# Reading an antibody interface, swap by swap

The target is an exonuclease domain-containing protein from the Bacillus cereus group: MDRDQFVLLDTETIGLTLTDQIIEISVIDLNGNILLNSLVKPTINIPAEAASIHGITNAMVHDAPSWKAIYKELREVTVGKTLLIYNDEYDIGMIENTCIANKIEFKNLRILNPNVL

The starting binder is an antibody Fv: VH: EVQLVESGGGLVQPGGSLRLSCAASGFTFSYYRIHWVRQAPGKGLEWVAYIKASDGLTDYADSVKGRFTISADTSKNTAYLQMNSLRAEDTAVYYCSRAAKDRDGGLLLLYWGQGTLVTVSS VL: DIQMTQSPSSLSASVGDRVTITCRASQAISNLLAWYQQKPGKAPKLLIYAASSLQSGVPSRFSGSGSGTDFTLTISSLQPEDFATYYCQSTGSTPTFGQGTKVEIK

Numbering is sequential along each chain and follows no antibody scheme. Binder residues are labeled heavy-chain or light-chain, and all others belong to the target.

The site centers on a helical stretch bearing the acidic D88, E89 and E96. On one flank, I92, F106 and I111 offer a hydrophobic patch to CDR-H1. On the other, a loop containing L16, T17 and L18 meets CDR-H3 and the light chain. Every structure and change in binding here is computed rather than measured.

Each design is compared with the baseline, the best design so far.

## 1. Heavy-chain T28I and Y32I

Both original side chains hydrogen-bond to E96. The threonine also touches F106, and the tyrosine lies against G93. Do isoleucines here bring about stronger binding than the baseline's?

No, predicted binding weakens, so the starting design stays. Heavy-chain I28 still touches F106 and heavy-chain I32 meets I92, but neither bonds to E96. Losing those bonds may outweigh a new salt bridge from heavy-chain R98 to target E96.

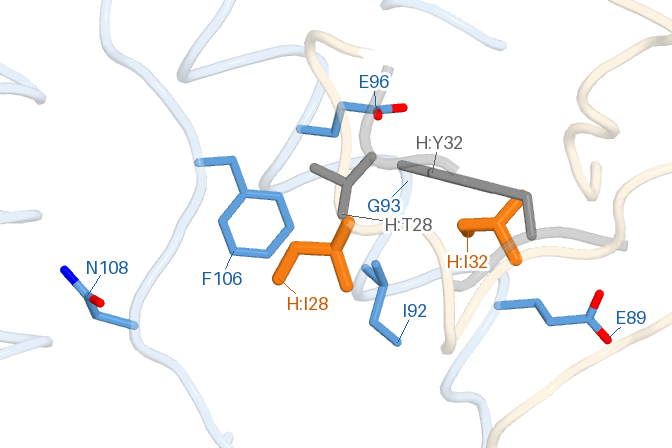
Heavy-chain T28I and Y32I, with old side chains in gray, new ones in orange, and target residues including I92, E96 and F106 in blue. Only one of the repeated predictions is pictured each time, with dashes for its possible hydrogen bonds; the description keeps to bonds found in a majority of the models.

## 2. Heavy-chain Y32W and K101T

The tyrosine bonds to E96, while the CDR-H3 lysine forms a salt bridge with E89 and touches Y90. Is binding tighter or looser after these swaps?

Far looser, by prediction, and both are dropped. No reliable bound arrangement emerges, so contacts cannot explain why. Tryptophan's bulk and the lost positive charge are both suspects.

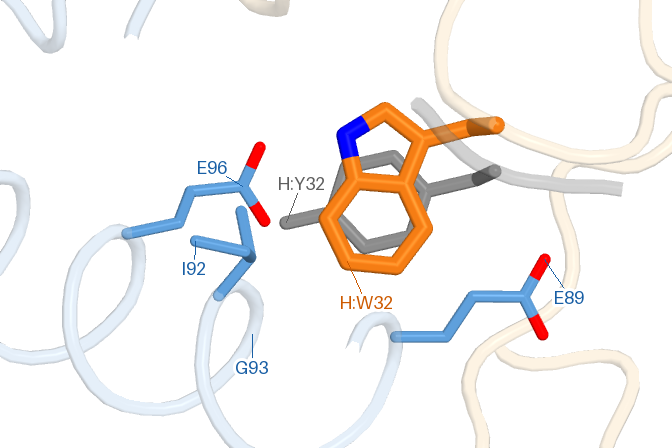
Heavy-chain Y32W with target E89, I92, G93 and E96.

## 3. Heavy-chain K101R

The same lysine, beside E89 and Y90, now changes alone. Does arginine give the target a stronger partner?

Yes, a stronger predicted partner, which becomes the baseline. Arginine keeps the E89 salt bridge, although the Y90 contact goes. Its broad, flat charged group may pair better with the carboxylate.

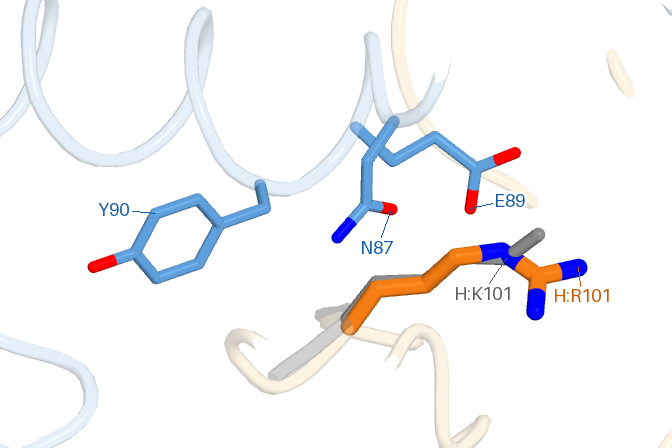
Heavy-chain K101R with target N87, E89 and Y90.

## 4. Heavy-chain Y31D

This CDR-H1 tyrosine rests against I92, F106 and N108 and hydrogen-bonds to the L109 backbone. Could aspartate weaken the interaction?

Yes, it is predicted to weaken it greatly, and the tyrosine stays. Aspartate only grazes the patch and loses the hydrogen bond. It is probably too short and too polar for this surface.

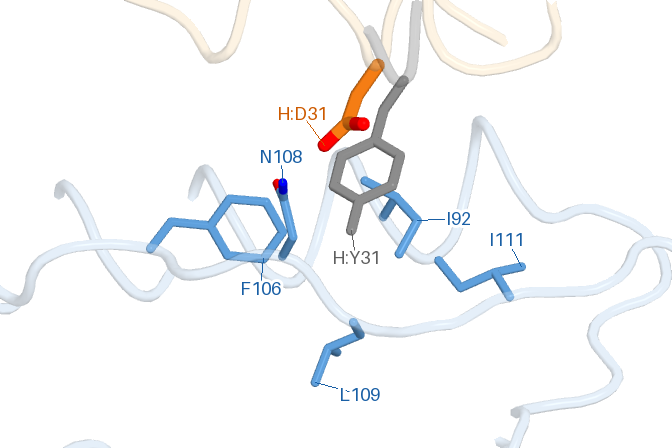
Heavy-chain Y31D with target I92, F106, N108 and L109.

## 5. Heavy-chain Y32R and K52H

The tyrosine lies over G93 and E96, and the CDR-H2 lysine forms salt bridges with D88 and E89. What verdict describes the effect of these swaps on binding?

Decline. The predicted loss is large, so the baseline holds. The modelled complex is too uncertain to explain it, but placing arginine near an acid evidently guarantees nothing.

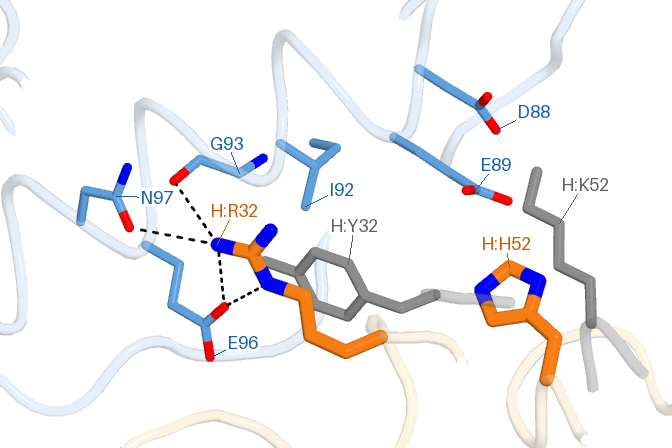
Heavy-chain Y32R and K52H with target D88, E89, G93 and E96.

## 6. Heavy-chain Y31E

Here again the tyrosine covers I92, F106 and N108 and bonds to L109. Is glutamate likely to hurt the interaction?

Yes, computed binding suffers, and the swap is discarded. Glutamate settles against I92 alone. Though longer than aspartate, it seems a poor substitute for a broad ring tipped with a hydroxyl.

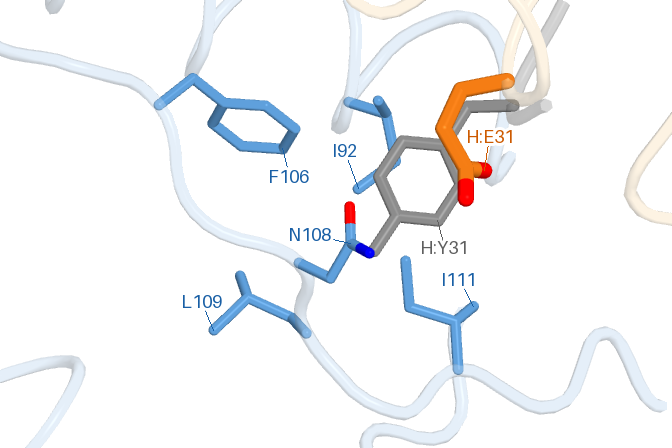
Heavy-chain Y31E with target I92, F106, N108 and L109.

## 7. Heavy-chain T28S and Y32F

Both original residues offer hydroxyls to E96. Do these conservative swaps bring about stronger binding?

No, predicted binding weakens, and neither is kept. Phenylalanine contacts E89, I92, G93 and E96, and serine retains a backbone hydrogen bond to E96. However, both side-chain bonds to E96 vanish, as does the bridge from heavy-chain K52 to target E89. The wider packing apparently fails to repay these polar losses.

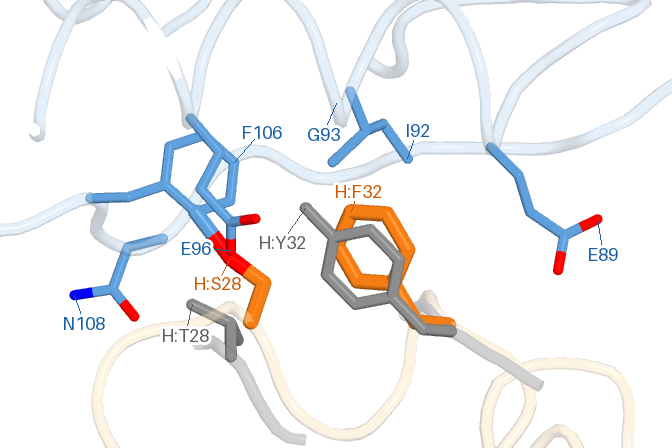
Heavy-chain T28S and Y32F with target E89, I92, E96 and F106.

## 8. Heavy-chain Y31M

An uncharged, flexible residue replaces the tyrosine that spans I92, F106 and N108. Tighter or looser binding?

Looser, as computed, so the tyrosine remains. Methionine reaches I92 and I111 but makes no bond to L109. Together with the acidic swaps, this suggests that the position favors tyrosine's combination of ring and hydroxyl.

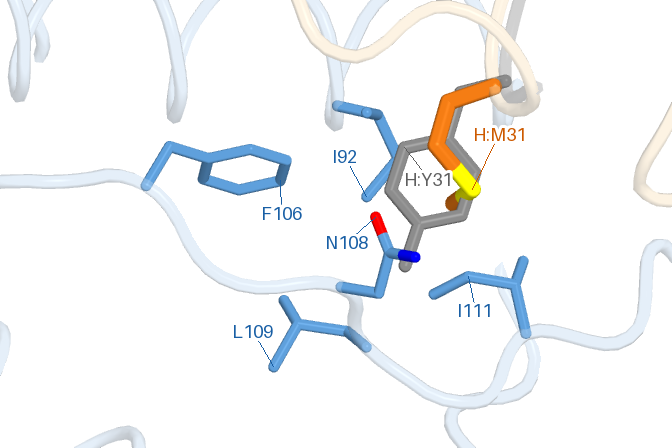
Heavy-chain Y31M with target I92, F106, L109 and I111.

## 9. Heavy-chain F27I and light-chain Y49F

The CDR-H1 phenylalanine hardly reaches E96. The light-chain framework tyrosine rests on L18 and hydrogen-bonds to the L16 backbone. Does this pair of swaps give the target a stronger partner?

Yes, the prediction is a stronger partner, and both join the baseline. Heavy-chain I27 sits against target E96, which gains a salt bridge from heavy-chain R98. Light-chain F49 loses the hydrogen bond but covers target T17 and L18. These gains may offset the salt bridges that heavy-chain R33 and K52 lose with target E89, though neither swap can be credited alone.

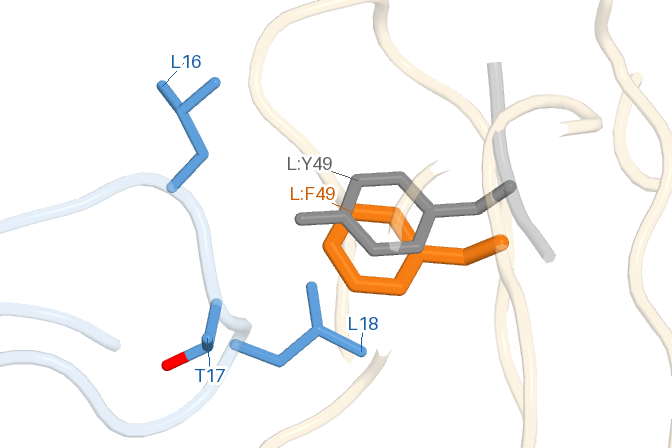
Light-chain Y49F with target L16, T17 and L18.

## 10. Heavy-chain Y111G

This CDR-H3 tyrosine only brushes T19 and N97. Could glycine weaken the interaction?

Yes, a severe weakening is predicted, and the swap is dropped. Glycine makes no lasting target contact. Heavy-chain R98 loses its bridge to E96 and light-chain Q55 its bond to T19, although heavy-chain R33 regains its bridge to E89. The ring may act as a brace that positions its neighbors.

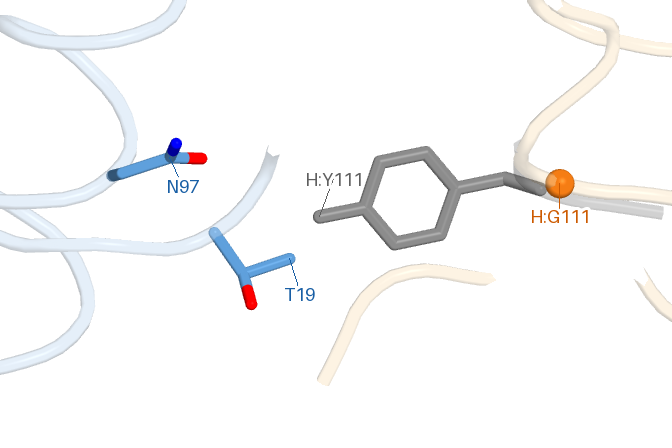
Heavy-chain Y111G with target T19 and N97.

## 11. Heavy-chain D102Y and light-chain S56Y

The CDR-H3 aspartate makes a backbone hydrogen bond with N87, and the CDR-L2 serine touches T17. What follows for binding?

Decline. The computed drop is steep, and the baseline stands. Light-chain Y56 still touches T17, while heavy-chain Y102 gives up the N87 bond and lies against T17 and L18. That shift may disturb CDR-H3, but the swaps' effects cannot be separated.

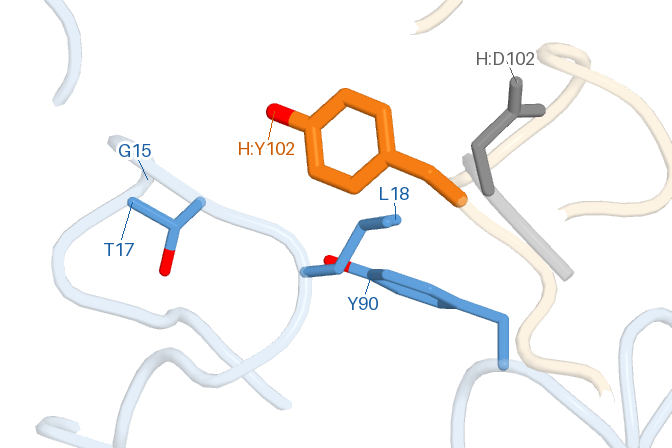
Heavy-chain D102Y with target G15, T17, L18 and Y90.

## 12. Heavy-chain G26R

This CDR-H1 glycine has only a glancing contact with I100. Is arginine likely to hurt the interaction?

No, predicted binding stays about the same, and the baseline keeps its glycine. Arginine merely skims E96 and I100, probably sitting too far out to make use of its charge.

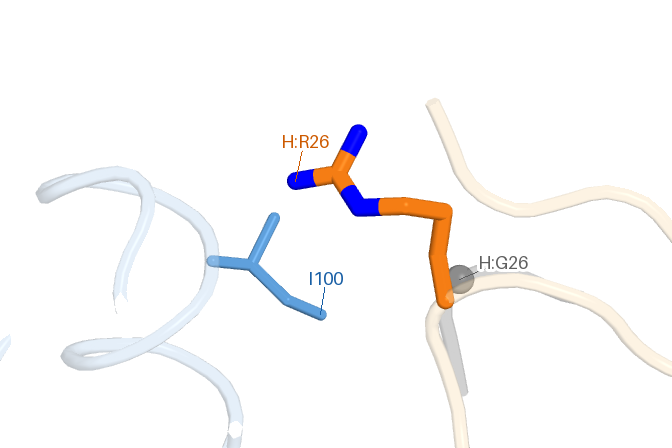
Heavy-chain G26R with target I100.

## 13. Heavy-chain Y32L and R33Q, light-chain S53L

The tyrosine touches G93 and bonds to E96, the arginine makes a backbone hydrogen bond with E89, and the CDR-L2 serine has no consistent target contact. Do these swaps bring about stronger binding?

Yes, stronger binding is predicted, and all three enter the baseline. Target E89 now lies against heavy-chain L32, hydrogen-bonds with heavy-chain Q33 and recovers its salt bridge with heavy-chain K52. Light-chain L53 meets target L16. A better fit around E89, the added hydrophobic contact, or both could explain the gain.

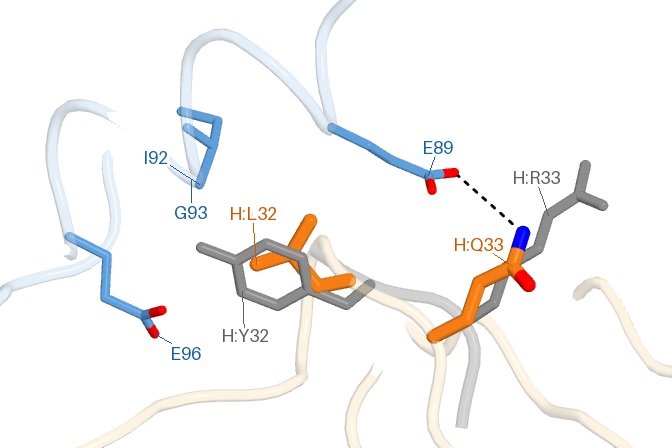
Heavy-chain Y32L and R33Q with target E89, I92, G93 and E96.

## 14. Heavy-chain L32Y and L110I, light-chain F49Y

The CDR-H1 leucine touches E89, the CDR-H3 leucine touches L18, and the phenylalanine covers T17 and L18. Is binding tighter or looser after these swaps?

Much looser, by prediction, so none is kept. The restored tyrosines recover their hydrogen bonds to E96 and L16, and isoleucine still meets L18. Yet heavy-chain Q33 loses E89, heavy-chain A100 loses L18, and light-chain L53 loses L16. The recovered bonds seem worth less than the surrounding fit.

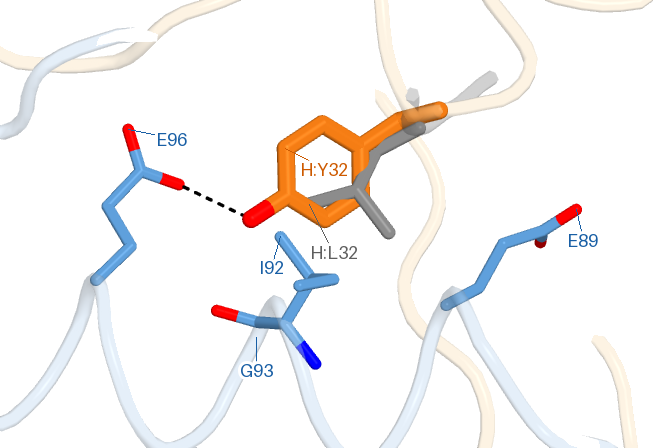
Heavy-chain L32Y with target E89, I92, G93 and E96.

## What this target wants from a binder

Design 13 is the best overall, with far stronger predicted binding than the start. It carries heavy-chain F27I, Y32L, R33Q and K101R, plus light-chain Y49F and S53L.

Its sequence is: VH: EVQLVESGGGLVQPGGSLRLSCAASGITFSYLQIHWVRQAPGKGLEWVAYIKASDGLTDYADSVKGRFTISADTSKNTAYLQMNSLRAEDTAVYYCSRAARDRDGGLLLLYWGQGTLVTVSS VL: DIQMTQSPSSLSASVGDRVTITCRASQAISNLLAWYQQKPGKAPKLLIFAASLLQSGVPSRFSGSGSGTDFTLTISSLQPEDFATYYCQSTGSTPTFGQGTKVEIK

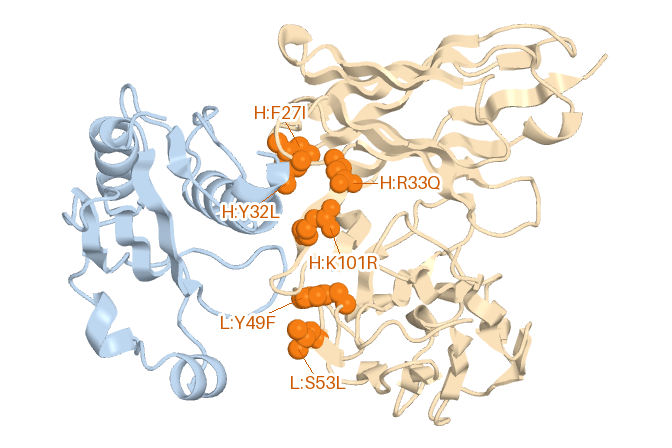
The whole final complex, with the target in pale blue, the binder in pale orange, and side chains that differ from the start as orange spheres.

The predictions favor well-placed positive charges facing the target's acids: heavy-chain K52 at target D88 and E89, heavy-chain R101 at E89, heavy-chain R98 at E96, and heavy-chain R103, which is never varied, at E12. They favor tyrosine at heavy-chain position 31, where it covers the I92 patch and bonds to the L109 backbone.

Hydrophobic side chains suit the L16 to L18 loop, as with light-chain F49 and L53, while heavy-chain I27, L32 and the polar Q33 fit along the helix. The evidence for these five comes only from combined swaps.

The predictions argue against acids or methionine at heavy-chain position 31, against tyrosines together at heavy-chain 102 and light-chain 56, and against reducing heavy-chain Y111 to glycine, however little of the target it touches.